Client: The target is a HIT family protein from Sulfobacillus: MGSVFSQIVNGELPSFRIQENERFLAFLDIRPVRPGHTLIVPKEEVDHFFDLDEELLQEILIFAKPVSQALKKVTGCERVAAVVAGFDVPHAHLHLIPAFSMSDLDLRQGNSTNPDALRDMAGKIRQAL

My starting nanobody, numbered sequentially, is: QVQLAESGGGLVQPGGSLRLSCSASGGIDDILAMGWYRQAPGKQRELVASIGIIATDKTNYADSVKGRFTISRDNVEKRVYLEMNNLKPEDTAVYYCNAIKISGQYWGQGTQVTVSS

Here is the predicted structure of the unmutated complex.
């Protein structure tokens, strides 16, 4: 049994999916700091982000680019912040946060939200890709 | 912290039926999935059935219970049910409710199901 993010990638656990290719999956964080807070994970399970091989490190930001553009369109944010932390799940992941201020970068400020709001947000982001 | 409470276990004859219930309380708003695992004496804990809570309600079943067991959920409350039909002696085990969050897995205390003539 892999990490929670591997189980999401494999469809064993549910998620609000946004974009996917052969190597990566983008889905909504269910405890968002701001509406639209998105996680990008490599499908390969590697604990520490910077232990990803060079090809994956190059490609994850390229994969993130259209997702970031859609987030800005949908949310009207000042910036889409990209954050790597990795203390909660031992599976490399990149946060994309629609930020309006520096306080929006505090991952501890994330709160659960209505699943209908998450479904609606995921749909909007997908339409703006 | 999520707290899980099981009920509905008991003693039943082969071919009988039982309905297990599990309620979740505490930090329940970000539960991804819930389900049932079972552990027979001397065996490892194994998945029986699972159901998605957020996003979708996709179900998964162990092969040994397909067609006999049905998992369902209460959309208003974080409660799941396991309807167990045509029970067999090999279904005898402690059944544990499980909830999965990004932060980890949570387990109930378990409820004994005994299928014996």
């Amino acid at each position: 049994m892999g990490s929670v993010f591997s189980q999401i990638v494999n469809g064993e656990l549910p998620s609000f999916r946004i974009q996917e290719n052969e190597r990566f999956l983008a889905f909504l964080d269910i405890r968002p700091v701001r509406p639209g807070h998105t996680l990008i994970v490599p499908k390969e399970e590697v604990d520490h982000f910077f232990d990803l091989d060079e090809e994956l490190l190059q490609e994850i930001l390229i994969f993130a680019k259209p997702v970031s553009q859609a987030l800005k369109k949908v949310t009207g944010c000042e910036r889409v912040a990209a954050v790597v932390a990795g203390f909660d799940v031992p599976h490399a992941h990149l946060h994309l946060i629609p930020a309006f201020s520096m306080s929006d970068l505090d991952l501890r400020q994330g709160n659960s939200t209505n699943p209908d709001a998450l479904r609606d947000m995921a749909g909007k982001i997908r339409q703006a890709l | 912290q999520v707290q899980l409470a099981e009920s509905g276990g008991g003693l039943v004859q082969p071919g009988g039926s039982l309905r297990l219930s599990c309620s979740a309380s505490g930090g329940i708003d970000d539960i991804l999935a819930m389900g049932w695992y079972r552990q027979a004496p001397g065996k490892q804990r194994e998945l029986v059935a699972s159901i998605g809570i957020i996003a979708t309600d996709k179900t998964n079943y162990a092969d040994s219970v397909k067609g006999r067991f049905t998992i369902s959920r209460d959309n208003v409350e974080k409660r799941v049910y396991l309807e167990m039909n045509n029970l067999k002696p090999e279904d005898t085990a402690v059944y544990y409710c499980n909830a999965i969050k990004i932060s980890g897995q949570y387990w109930g205390q378990g409820t004994q199901v005994t299928v014996s003539s």

Consultant: All structures and binding effects here are computed predictions, not measurements.

Client: Binder D30 in CDR1 contacts target I30 and forms a salt bridge with R31, while binder A33 grazes target L13 and P14. Is D30N with A33T positive, negative or null for affinity?

Consultant: Negative, the predictions say. N30 gains a hydrogen bond to target S112 and T33 packs closer, but the salt bridge goes, a plausible cost of removing the charge.

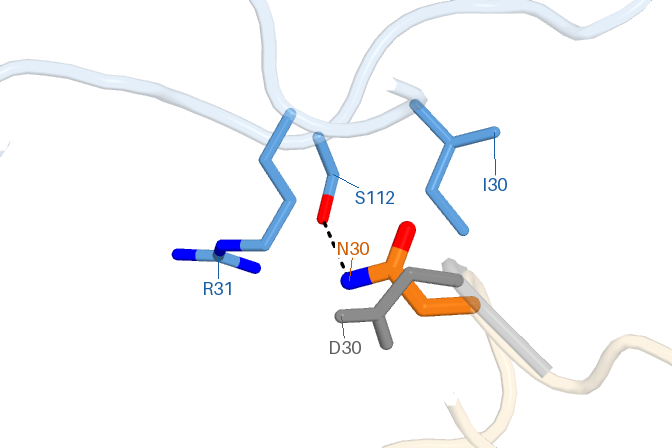
D30N near target I30, R31 and S112, with the old side chain gray, the new orange and the target blue. Each close-up shows one of several predicted models, with close polar atoms joined by dashes; a bond that most other predictions lack is treated as absent in the text.

Client: In CDR2, A55 lies against target P14, S15 and F16, its backbone hydrogen-bonding to R119; T56 brushes P14. How do you rate A55F with T56H?

Consultant: Very harmful, most likely. No reliable pose emerges. Two rings may overcrowd this spot.

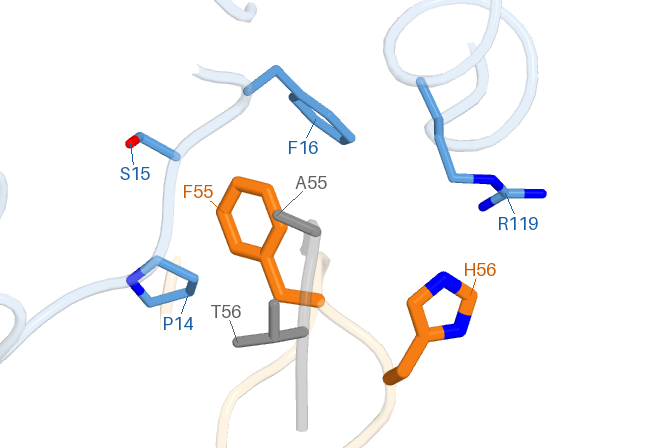
A55F and T56H near target P14, S15, F16 and R119.

Client: G52 in CDR2 hardly reaches target P14. Does G52N impair binding?

Consultant: No, predicted binding improves, making this the baseline. The new side chain rests on target P14, perhaps filling a gap. Binder K58 also hydrogen-bonds to target G11's backbone, though binder I54 and A55 shed some contacts.

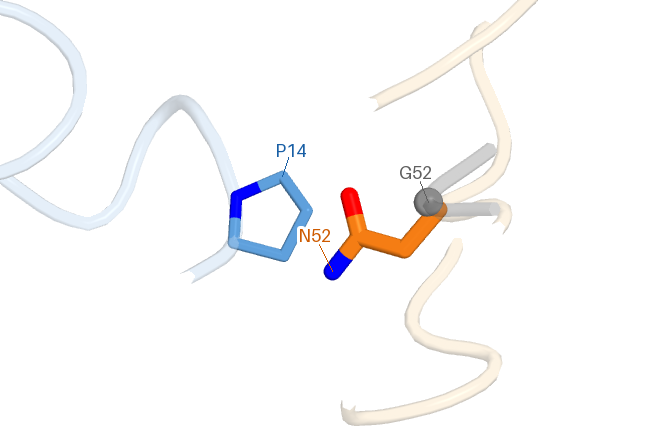
G52N beside target P14.

Client: D30 pairs with target R31, and I100 in CDR3 touches target L13. Would D30V with I100V be a step backward?

Consultant: Yes, modelled binding worsens sharply. V100 still reaches target L13, but the salt bridge disappears, and binder L32 and I102 lose hydrophobic contacts. Either mutation could contribute.

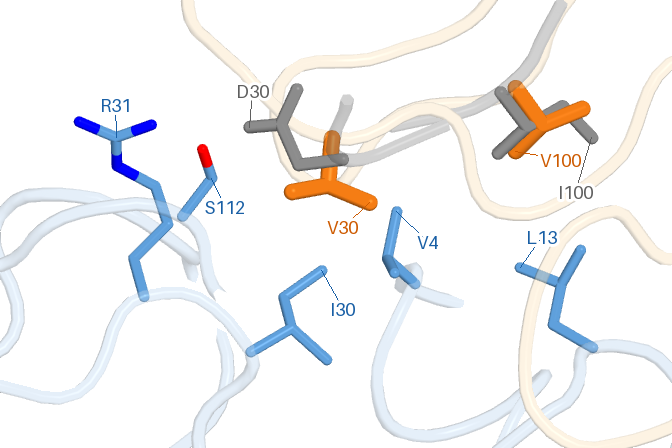
D30V and I100V near target L13, I30 and R31.

Client: Binder D29 in CDR1 just skims target S112. What does D29N mean for engagement?

Consultant: Probably no change, so the baseline stays. N29 only grazes target S112 and T113, suggesting this peripheral charge matters little.

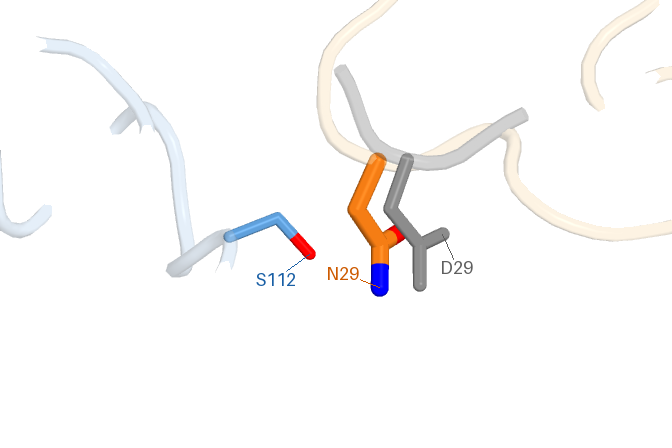
D29N beside target S112.

Client: T56 has no steady contact, while I102 in CDR3 sits on target V4, F5 and I30. Are T56D and I102W positive, negative or null?

Consultant: Positive, as predicted, and both join the baseline. W102 extends to target F27, D29 and L39. A broad ring may suit this mostly hydrophobic patch, though D56 could contribute without any steady contact.

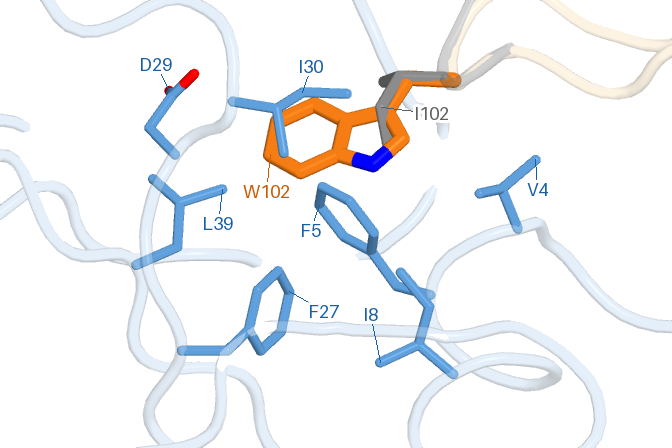
I102W among target V4, F5, F27, D29, I30 and L39.

Client: L32 in CDR1 now leans on target P14. How does L32P rate?

Consultant: Very harmful, in the model. P32 touches target I30 instead. Proline is shorter and constrains the backbone, so it may distort the loop.

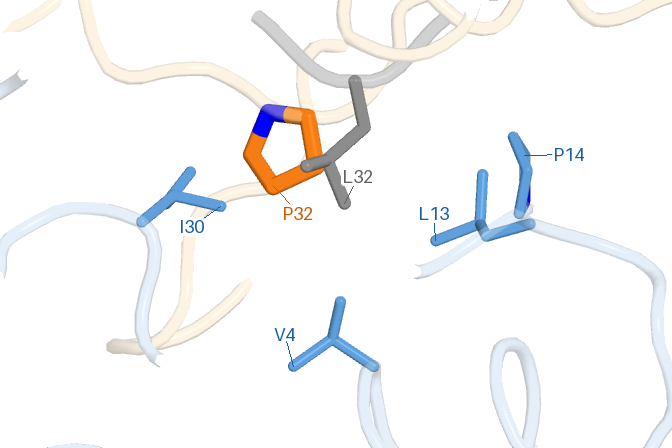
L32P near target P14 and I30.

Client: Binder D29 skims target S112, I53 has no steady contact, and W102 covers the hydrophobic patch. Do D29L, I53M and W102I impair binding?

Consultant: No, computed binding improves, and all three enter the baseline. I102 retreats to target V4, F5 and I30, while binder D30 gains packing on target I30, R31 and S112. L29 and M53 make little or no contact. CDR1 may sit better, but no single mutation can take the credit.

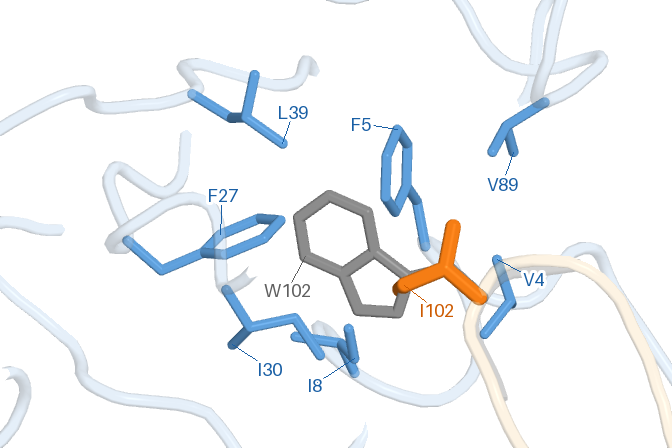
W102I among target V4, F5, F27, I30 and L39.

Client: L29 grazes target S112, T113 and P115; L32 contacts target L13, P14 and I30; I54 contacts target P14, F16 and P115. Would L29D, L32T and I54V be a step backward?

Consultant: Yes, a large predicted one, with no dependable pose. Earlier baselines tolerate aspartate at 29, so I suspect the smaller side chains at 32 and 54, which offer less hydrophobic surface.

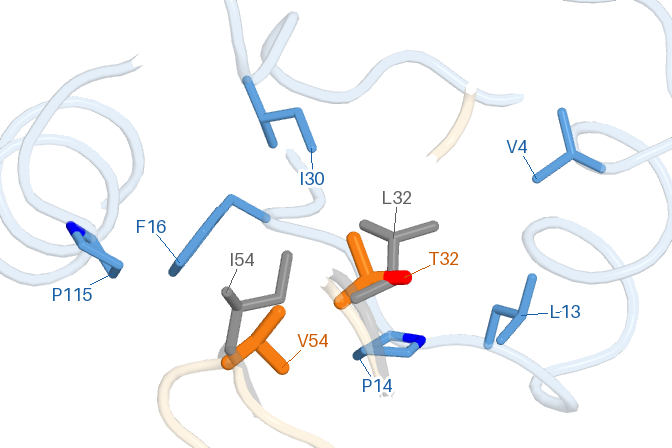
L32T and I54V, overlaid on the baseline's pose, near target L13, P14, F16, I30 and P115.

Client: N52 rests on target P14, A55 on F16, and I102 on V4, F5 and I30. What follows from N52G, A55G and I102W?

Consultant: Probably much weaker engagement. W102 spreads widely, even to target I8, but both glycines give up packing and may loosen CDR2.

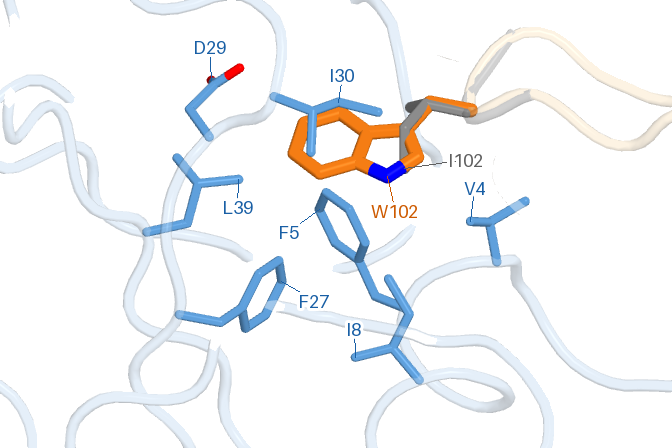
I102W among target V4, F5, I8, F27, I30 and L39.

Client: L29 sits at the rim near target S112, and I102 touches target V4, F5 and I30. Is L29H with I102L positive, negative or null?

Consultant: Negative, most likely. H29 grazes the same residues, but L102 loses target I30. Leucine's different branching may fit less well, though histidine could share the blame.

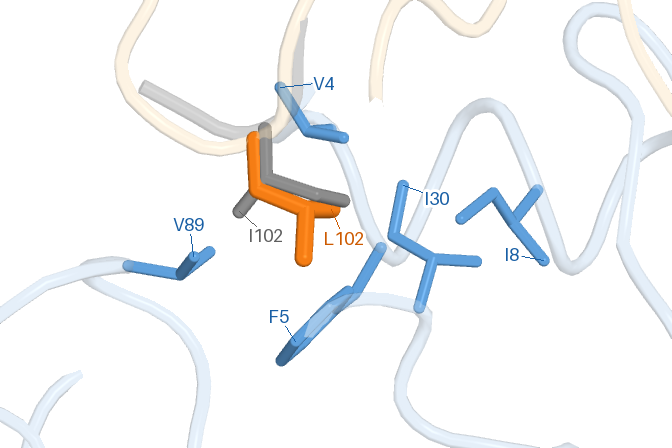
I102L near target V4, F5 and I30.

Client: With L29 on that rim and A55 against target F16, how do you rate L29G and A55P?

Consultant: Very harmful, by prediction. P55 adds target P14, but binder L32, I54 and I102 each lose a contact. Both mutations alter backbone flexibility and may shift the loops.

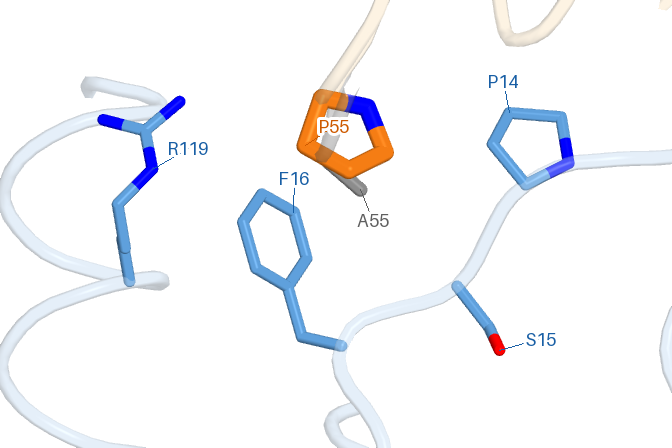
A55P near target P14, S15 and F16.

Client: A33 brushes target L13, N52 meets P14, and I102 meets V4, F5 and I30. Do A33R, N52G and I102W impair binding?

Consultant: Yes, predicted binding falls steeply. R33 packs on target L13 and P14, and W102 spreads out again, but G52 loses its hold. That loss may matter, as may placing a charge against nonpolar residues.

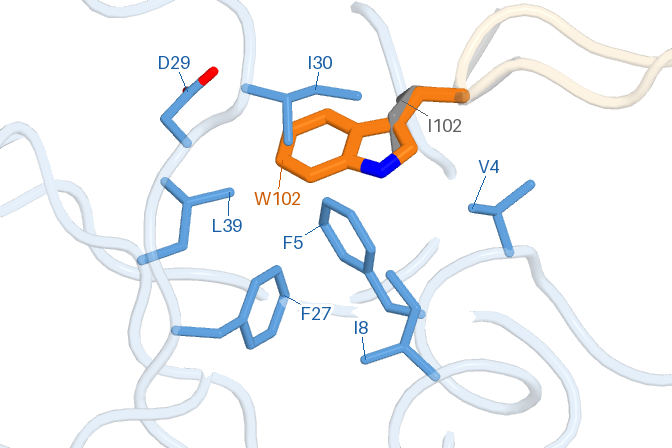
I102W among target V4, F5, I8, F27, I30 and L39.

Client: D30 touches target I30 and S112 and pairs with R31. Would D30W be a step backward?

Consultant: Yes, a big one in the model. W30 touches target R31 and hydrogen-bonds to S112, but the salt bridge is gone and contacts elsewhere slip. Every mutant replacing D30 fares worse, suggesting its charge matters.

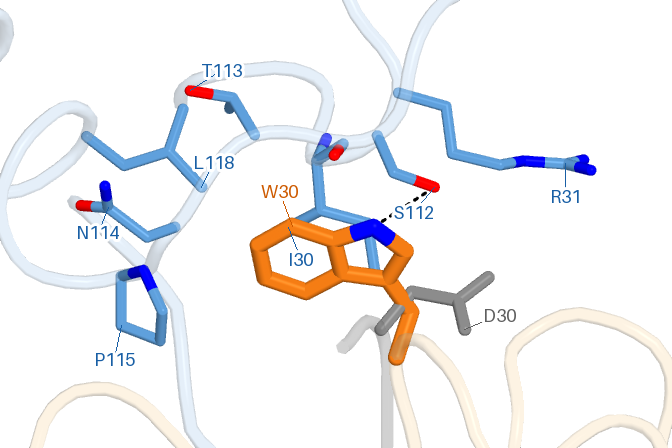
D30W near target I30, R31 and S112.

Client: L32 lies across target L13, P14 and I30. What does L32Y do to engagement?

Consultant: It probably weakens it greatly. Y32 trades target L13 for I8, and binder I102 shifts from target I30 toward V89. The larger ring may displace its neighbors.

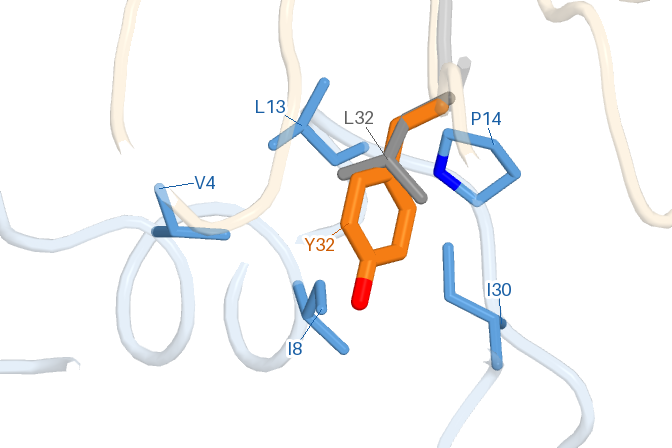
L32Y near target I8, L13, P14 and I30.

Client: I54 contacts target P14, F16 and P115, and A55 touches F16. Is I54S with A55D positive, negative or null?

Consultant: Strongly negative, most likely, with no trustworthy pose. Polar and charged side chains presumably suit this nonpolar surface poorly.

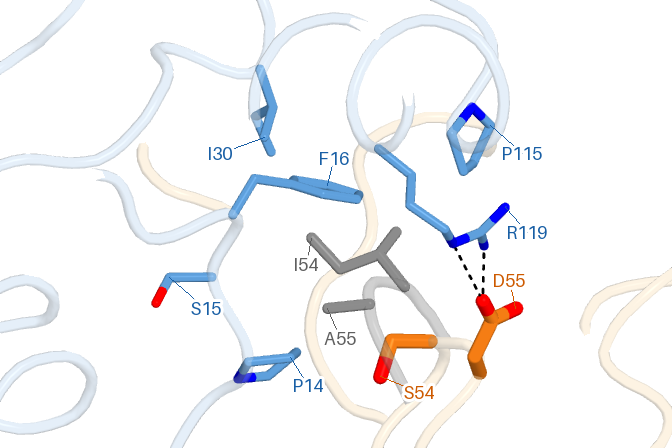
I54S and A55D near target P14, F16 and P115.

Client: Which design is best overall, and what does this target want?

Consultant: The baseline carrying D29L, G52N, I53M and T56D is predicted to bind far better than the start, with a confidently modelled interface: QVQLAESGGGLVQPGGSLRLSCSASGGILDILAMGWYRQAPGKQRELVASINMIADDKTNYADSVKGRFTISRDNVEKRVYLEMNNLKPEDTAVYYCNAIKISGQYWGQGTQVTVSS

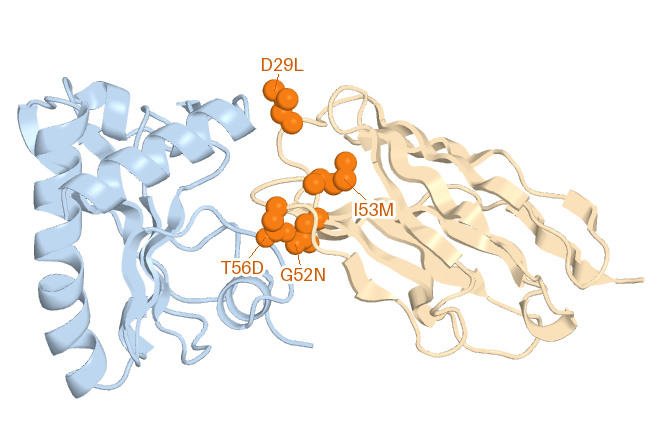
The final complex, target pale blue and binder pale orange, with side chains that differ from the start as orange spheres.

The predictions favor aspartate at binder 30, paired with target R31, and asparagine at 52 against target P14. Around these they favor medium-sized aliphatic side chains: L32 on target L13, P14 and I30; I54 on target P14, F16 and P115; I100 on target L13; and I102 on target V4, F5 and I30. Tryptophan at 102 adds contacts but gives mixed results alongside other mutations. Alanine suits binder 55, beside target F16, while binder 29, 53 and 56 make little direct contact.

They disfavor removing the charge at 30, or putting proline or tyrosine at 32. Combinations that enlarge 33, return 52 to glycine, shrink 54 or replace A55 also fare poorly, though individual blame there is uncertain.